Side-chain substitutions in a minibinder against a bacterial signal transduction protein

The target is a putative signal transduction protein from Gammaproteobacteria.

Target sequence: MLTTLIYRSHIRDDEPVKKIEEMVSIANRRNMRSDVTGILLFNGSHFFQLLEGPEEQVQMIYWAICQDPRHYNIVELLCDYAPARRFGKAGMELFDLRLHERDDVLQAVFDKGTSNFS

Starting binder sequence: SVSEEQLSRLLEILELIAERLPQMFEEIEELEEEEEFSEEEIREMRDELKDEFYNFRDIVILGGKKYSGLFSPRRKRRFRNIARQFEELERSL

The two are predicted to dock like this:
């Protein structure tokens, strides 16, 4: 039975944001081993993550995520039956919403548009 | 790099959350009517969910800024519908 789980969390203030790609790579490998696929949205301070897969595997991974000290204020938004896999591209697919275009253009946007009081 | 499939997955997750958030506010109202929790506990639940709403609204705004130039007309319509759902919910807060 497939389950879709969505949760939100806040990255810790002292966690280096530049390590998000490494975190995604680790999560991708972990999730694929358990037949779990997912999407991660990041806005600069918050993670919104979707996990989809066998119910027991999704719950085990979510429990491990809840124990991860790199974030806090974890809130489950949705946990529901999934009649078919909808999000099956990768174990973790990142949408980094801080970036819009090439780095030189996005540097100017970052200087103005990413103040998140962290 | 962004593919048509990635854009579709982004819109699907945003649509799921936009549908779920109003339901969560309704669930808090039901808990309030059942009087199982104190008024302060209900207020804290509601305030926390309002924070979630605004955090997700920021995701929709940022996603629009980053990807809307790449949306097909159909995807633009889906995105506007998500934004409208958020505006409607915000007015009820």
């Amino acid at each position: 039975m497939l389950t879709t789980l969505i949760y939100r969390s806040h990255i810790r203030d002292d966690e280096p944001v530049k390590k998000i790609e490494e975190m995604v790579s680790i999560a991708n490998r972990r999730n694929m081993r358990s037949d779990v696929t997912g999407i991660l949205l990041f806005n600069g301070s918050h993670f919104f993550q979707l996990l989809e897969g066998p119910e027991e595997q999704v719950q085990m991974i979510y429990w491990a995520i809840c124990q991860d000290p790199r974030h806090y204020n974890i809130v489950e938004l949705l946990c529901d039956y999934a009649p078919a896999r909808r999000f099956g591209k990768a174990g973790m697919e990142l949408f980094d919403l801080r970036l819009h275009e090439r780095d030189d253009v996005l540097q100017a946007v970052f200087d103005k548009g990413t103040s998140n009081f962290s | 790099s962004v593919s048509e499939e990635q854009l579709s997955r982004l819109l699907e997750i945003l649509e799921l959350i936009a549908e779920r958030l109003p339901q969560m506010f309704e669930e808090i109202e039901e808990l309030e009517e059942e009087e199982e929790f104190s008024e302060e506990e209900i207020r804290e639940m509601r305030d926390e969910l309002k924070d979630e709403f605004y955090n997700f609204r920021d995701i929709v705004i940022l996603g629009g800024k980053k990807y809307s130039g790449l949306f097909s007309p159909r995807r633009k319509r889906r995105f506007r519908n998500i934004a409208r759902q958020f505006e409607e919910l915000e007015r009820s807060l």

All structures and binding effects described here are computed predictions, and none has been measured.

The first trial puts leucine in place of Ile17 and serine in place of Tyr67 in the starting binder, which serves as the parent. The pair is predicted to be strongly deleterious. In the parent, Ile17 on helix 1 only grazes the target's Ile6, while Tyr67 on helix 2 rests against the target's Phe95 and Leu97. The variant cannot be placed reliably on the target. Removing an aromatic ring from that hydrophobic patch is a plausible cause, but the two substitutions are not tested separately.

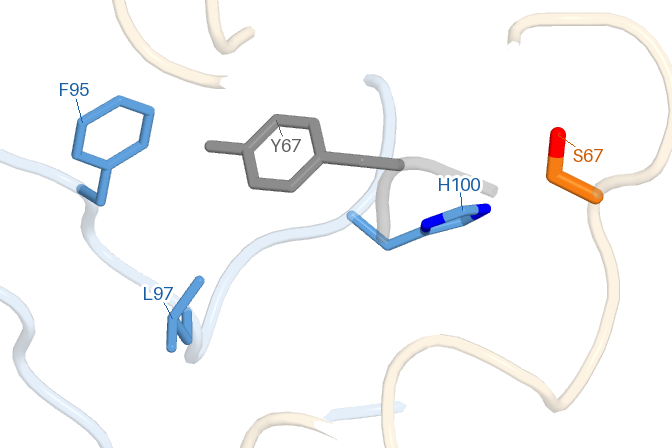
Serine (orange) in place of Tyr67 (gray), overlaid on the parent's pose, with target residues Phe95, Leu97 and His100 in blue. The close-ups each come from a single predicted structure, whose polar contacts are dashed; the description keeps to bonds found in a majority of the models.

Phenylalanine in place of Ile17, together with tyrosine in place of Asn55, is predicted to be deleterious. Phe17 reaches the target's Ile6 and Leu77. On helix 2, Tyr55 still lies against the target's His46 and Phe48 and adds Arg8, but it lacks the asparagine's hydrogen bond to His46. The binder's Arg9 also loses touch with the target's Lys89. The extra packing may not repay these losses, and the parent is kept.

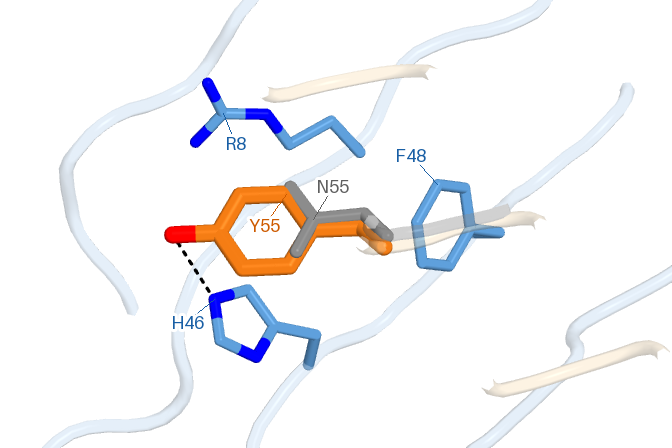
Tyrosine in place of Asn55 beside target residues Arg8, His46 and Phe48, with the parent overlaid on the variant's pose.

The third trial, valine in place of Leu10, is predicted to be strongly deleterious. The parent's leucine extends from helix 1 to meet the target's Phe95, and with valine no dependable binding arrangement emerges. Valine is also hydrophobic but is one carbon shorter, which suggests that this position needs reach as well as nonpolar character.

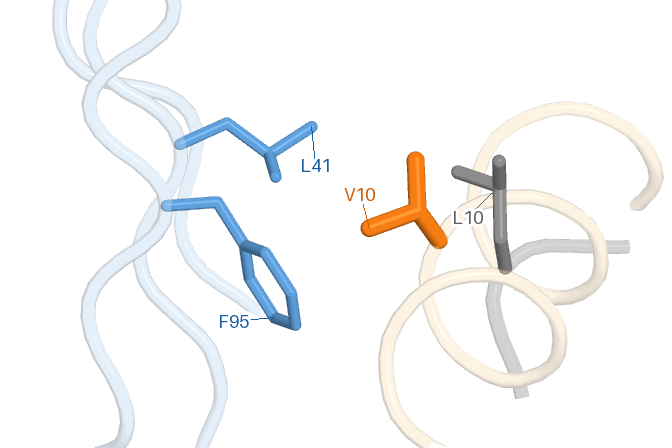
Valine in place of Leu10, with target residues Leu41 and Phe95.

With histidine in place of Lys66, the effect is predicted to be neutral. The lysine, on helix 2, lies along the target's Leu97 and forms a hydrogen bond to the backbone of its Asp96. Histidine keeps the Leu97 contact and bonds instead to the target backbone at Arg98, while the binder's Leu62 also picks up Leu97. One backbone bond appears to stand in for another, and the parent retains lysine.

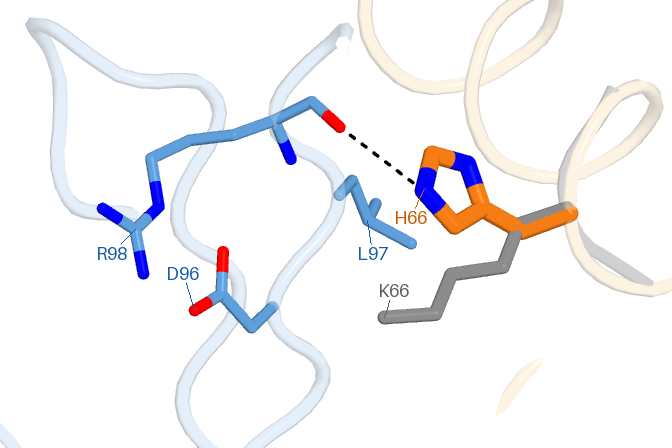
Histidine in place of Lys66 beside target residues Asp96, Leu97 and Arg98, with the parent overlaid on the variant's pose.

Leucine in place of the same Lys66 is predicted to be strongly deleterious, and it yields no trustworthy model of the complex. Leucine can mimic the hydrocarbon stem of lysine, but its side chain cannot donate a hydrogen bond to the target backbone. Nonpolar contact with the target's Leu97 is probably not enough here.

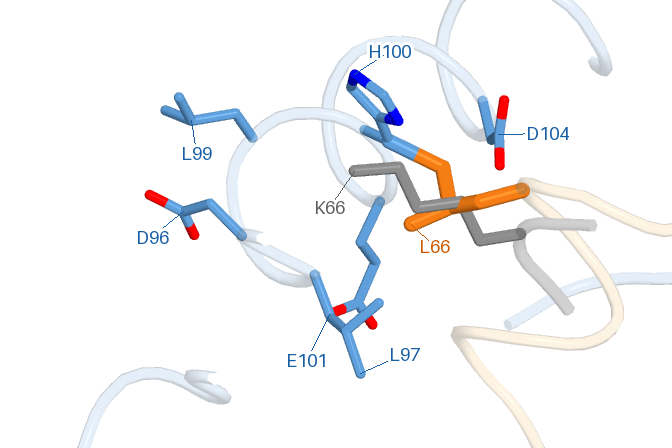
Leucine in place of Lys66, with target residues including Asp96, Leu97 and Leu99.

The sixth trial places tryptophan in place of Arg20, a change predicted to be strongly deleterious. From helix 1, the arginine bonds to the backbone of the target's Leu77 and leans on Leu78, both in a strand. The variant's position on the target is uncertain. A rigid indole ring may be unable to copy the way flexible arginine runs past a side chain to deliver a hydrogen bond to the backbone.

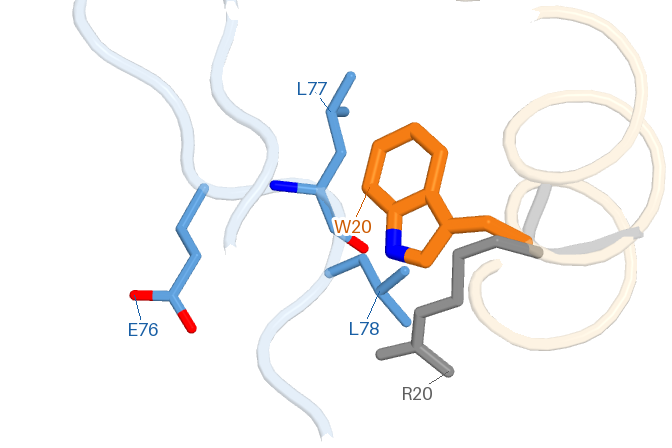
Tryptophan in place of Arg20, overlaid on the parent's pose, with target residues Glu76, Leu77 and Leu78.

Tyrosine in place of Lys66 is predicted to be strongly deleterious. No reliable complex shows what becomes of the lysine's contacts with the target's Asp96 and Leu97. Tyrosine can donate a hydrogen bond, so having a donor seems insufficient. Its larger ring may hold that donor in the wrong place, whereas lysine and histidine both reach the target backbone.

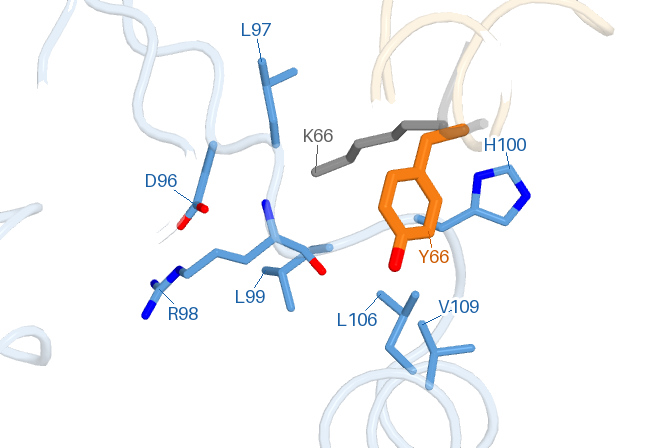
Tyrosine in place of Lys66, overlaid on the parent's pose, with target residues including Asp96, Leu97 and Arg98.

The eighth trial, glutamate in place of Leu62, is predicted to be strongly deleterious. The leucine sits on helix 2 against Asn43 in a target loop, and the variant finds no convincing fit. One possible reason is that a carboxylate must shed water to occupy this site, a costly step without a compensating partner.

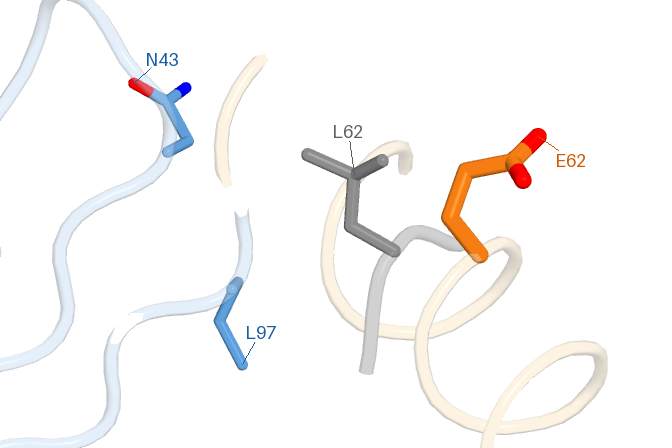
Glutamate in place of Leu62, overlaid on the parent's pose, with target residues Asn43 and Leu97.

For valine in place of Lys66, the outcome is predicted to be strongly deleterious, and the binding geometry is again unresolved. Like leucine, valine has no side-chain donor to replace the bond to the target's Asp96, and it is also short and less suited to a helix. Taken together, the substitutions here suggest a need for a well-placed polar group. The starting binder remains the parent.

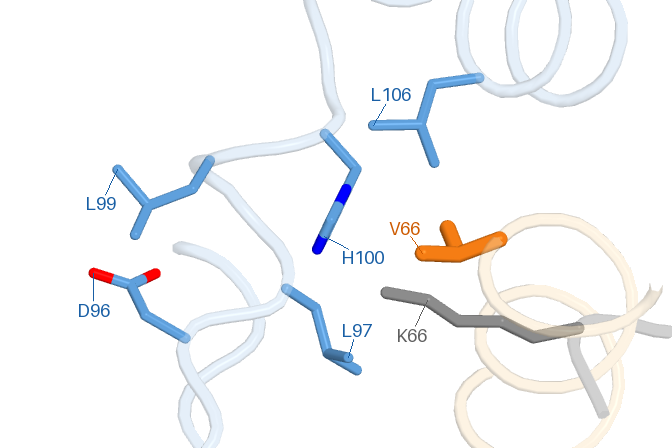
Valine in place of Lys66, with target residues including Asp96, Leu97 and His100.

The tenth trial puts valine in place of Ile13 and is predicted to be beneficial. Isoleucine at this helix 1 position contacts the target's Leu50, whereas valine settles against its Ile39 and Phe87. Removing one carbon while keeping a branched, nonpolar side chain may let the helix sit more comfortably on this hydrophobic surface. The Val13 variant becomes the parent.

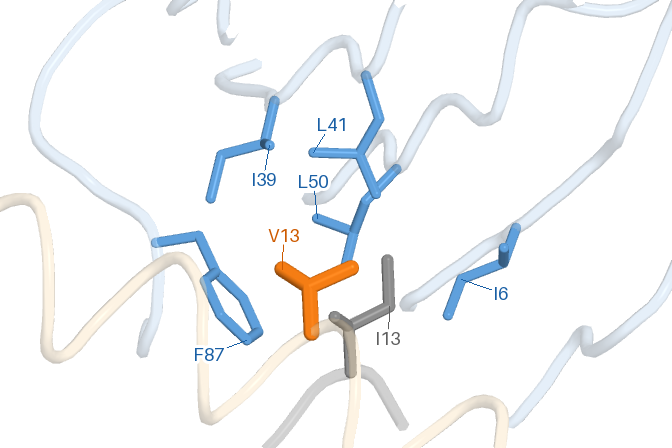
Valine in place of Ile13, with target residues including Ile39, Leu50 and Phe87.

Isoleucine in place of Phe56 and proline in place of Leu62 are together predicted to be neutral. Ile56 keeps the phenylalanine's contact with the target's Phe48 and adds Leu77. Leu62 in this parent meets the target's Asn43 and Leu99, but proline only brushes Leu99. The binder shifts, bringing its Ile59 against the target's His46 and giving its Lys66 a salt bridge to Asp96 and a backbone hydrogen bond at Arg98. These gains may offset the lost packing and the usual cost of proline in a helix. Neither substitution is carried forward.

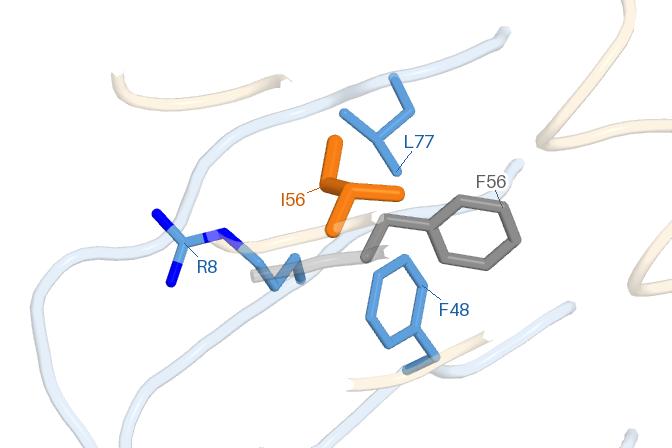
Isoleucine in place of Phe56, with target residues Arg8, Phe48 and Leu77.

In the twelfth trial, tryptophan in place of Leu14 is predicted to be deleterious. Both side chains make only glancing contact from helix 1 with the target's Leu41, so the larger ring adds no real packing against the target. The contacts do not explain the decline, and leucine stays.

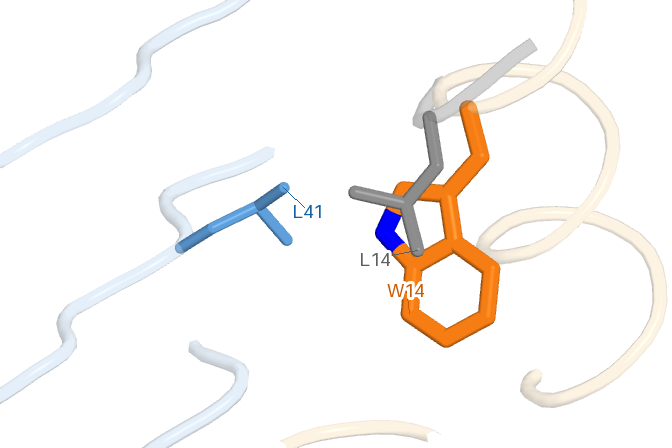
Tryptophan in place of Leu14, with target residue Leu41.

Leucine in place of Phe79 is predicted to be neutral. This position lies on helix 3, where neither residue touches the target consistently, which may be why the exchange matters little. A hydrogen bond appears elsewhere, between the binder's Asp58 and the target's Asn43, but brings no clear advantage. The parent is unchanged.

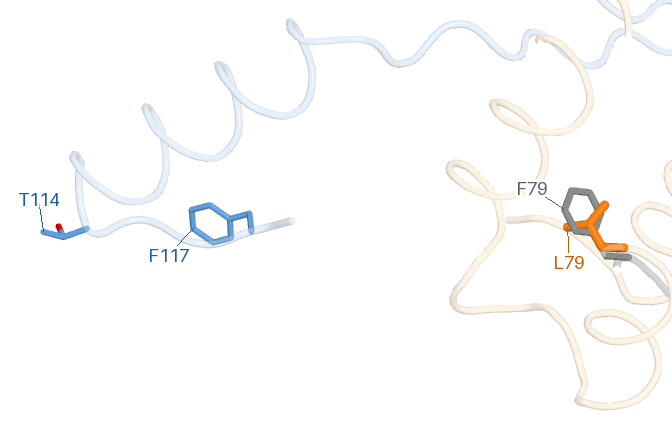
Leucine in place of Phe79, with target residues Thr114 and Phe117.

Glycine in place of Glu12, the fourteenth trial, is predicted to be beneficial. The glutamate on helix 1 lies against Phe87 in a target loop, which glycine scarcely reaches, and the binder's Leu10 gains contact with the target's Leu41. Glycine usually destabilizes a helix, but removing a charged group from beside an aromatic ring may help the nearby hydrophobic residues settle. The new parent carries Gly12 and Val13.

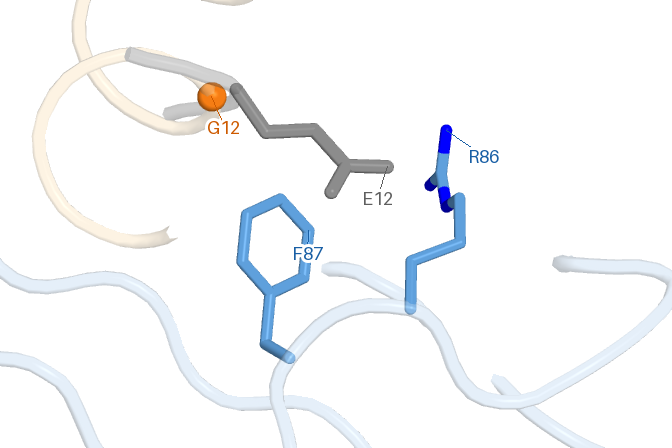
Glycine in place of Glu12, with target residues Arg86 and Phe87.

With aspartate in place of Asn55, the result is predicted to be neutral. Aspartate preserves the hydrogen bond to the target's His46 and the packing against His46 and Phe48, and it adds a salt bridge to the target's Arg8 and a hydrogen bond to its His10. Meanwhile, the binder's Leu10 loses the target's Leu41. That loss, or the cost of taking a charge out of water, may cancel the new polar bonds. Asparagine is retained.

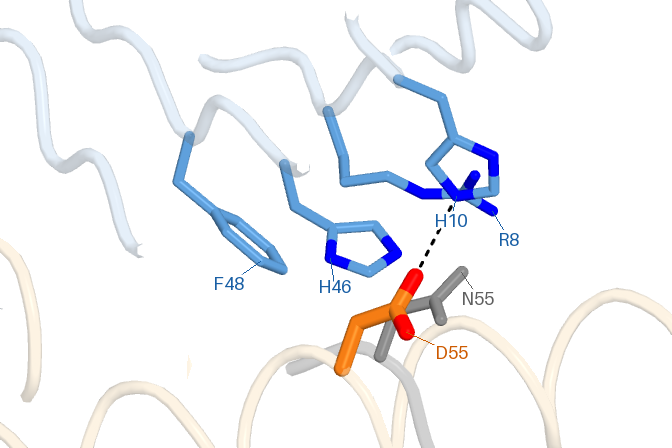
Aspartate in place of Asn55, with target residues Arg8, His10, His46 and Phe48.

The sixteenth trial combines alanine in place of Val13 with arginine in place of Lys65, and is predicted to be deleterious. Val13 in this parent fits among the target's Ile39, Leu50 and Phe87, while alanine only skims the latter two. On helix 2, Arg65 keeps the lysine's contact with the target's Leu99 but not with Val105, and the binder's Leu10 again parts from the target's Leu41. Alanine may be too small for its site, although the arginine could share the blame. Both substitutions are set aside.

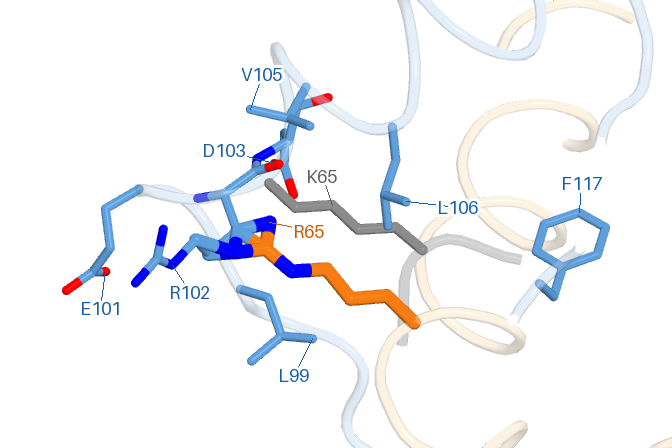
Arginine in place of Lys65, with target residues including Leu99 and Val105.

Phenylalanine in place of Leu10, paired with valine in place of Glu52, is predicted to be strongly beneficial. Phe10 keeps the leucine's contacts with the target's Leu41 and Phe95 and extends to Leu97. On helix 2, Val52 gives up the glutamate's salt bridge to the target's Arg8, but still touches Arg8 and Val75 and adds Phe48 and Leu77. Arg8 finds other binder partners, forming a salt bridge with Asp51 and a hydrogen bond with Asn55, and the binder's Glu48 now meets Val75. The pair appears to cover more hydrophobic surface while leaving the arginine satisfied, though the share due to each substitution is unknown. Both are kept.

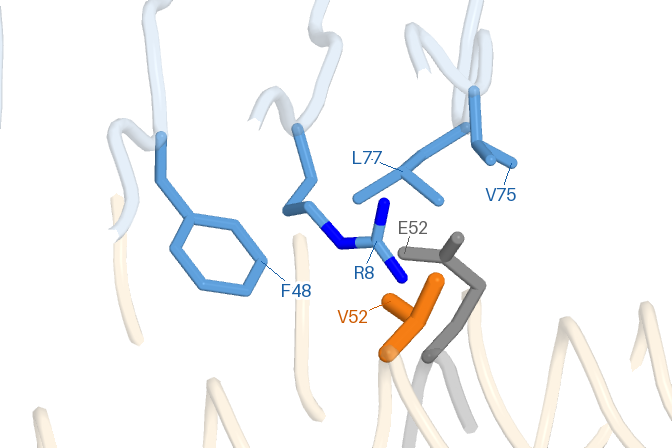
Valine in place of Glu52, with target residues Arg8, Phe48, Val75 and Leu77.

This variant is the best of the series. It differs from the starting binder by Phe10, Gly12, Val13 and Val52, and is predicted to bind far better, with a confidently modelled interface.

Final binder sequence: SVSEEQLSRFLGVLELIAERLPQMFEEIEELEEEEEFSEEEIREMRDELKDVFYNFRDIVILGGKKYSGLFSPRRKRRFRNIARQFEELERSL

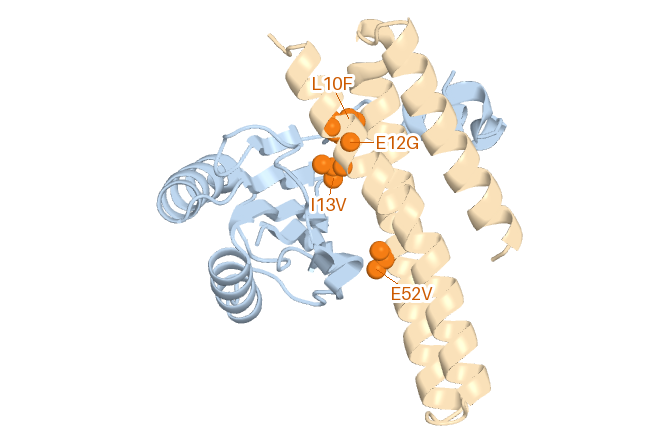
The final complex, with the target in pale blue, the binder in pale orange and the side chains that differ from the start as orange spheres.

The predictions favor a binder whose first two helices cover the hydrophobic face of the target's strands with nonpolar side chains of matching size. On helix 1, position 10 favors a large residue against the target's Leu41 and Phe95, with phenylalanine in the best design, and position 13 favors valine among Ile39, Leu50 and Phe87. Glycine is preferred to glutamate at position 12. On helix 2, the best design sets Val52, Phe56 and Ile59 around the target's Phe48, and Tyr67 against its Phe95 and Leu97.

Around this core, the predictions favor well-placed polar groups: arginine at binder position 20 and lysine or histidine at 66 to bond with the target backbone, and asparagine or aspartate at 55 beside the target's His46 and Arg8. The binder's Gln6 and Arg9 pair with the target's Glu93, though neither is varied. The substitutions to avoid are valine at 10, tryptophan at 14 or 20, glutamate at 62, and leucine, valine or tyrosine at 66. Alanine at 13, tyrosine at 55 and serine at 67 are also suspect, but each is tested only alongside a second change.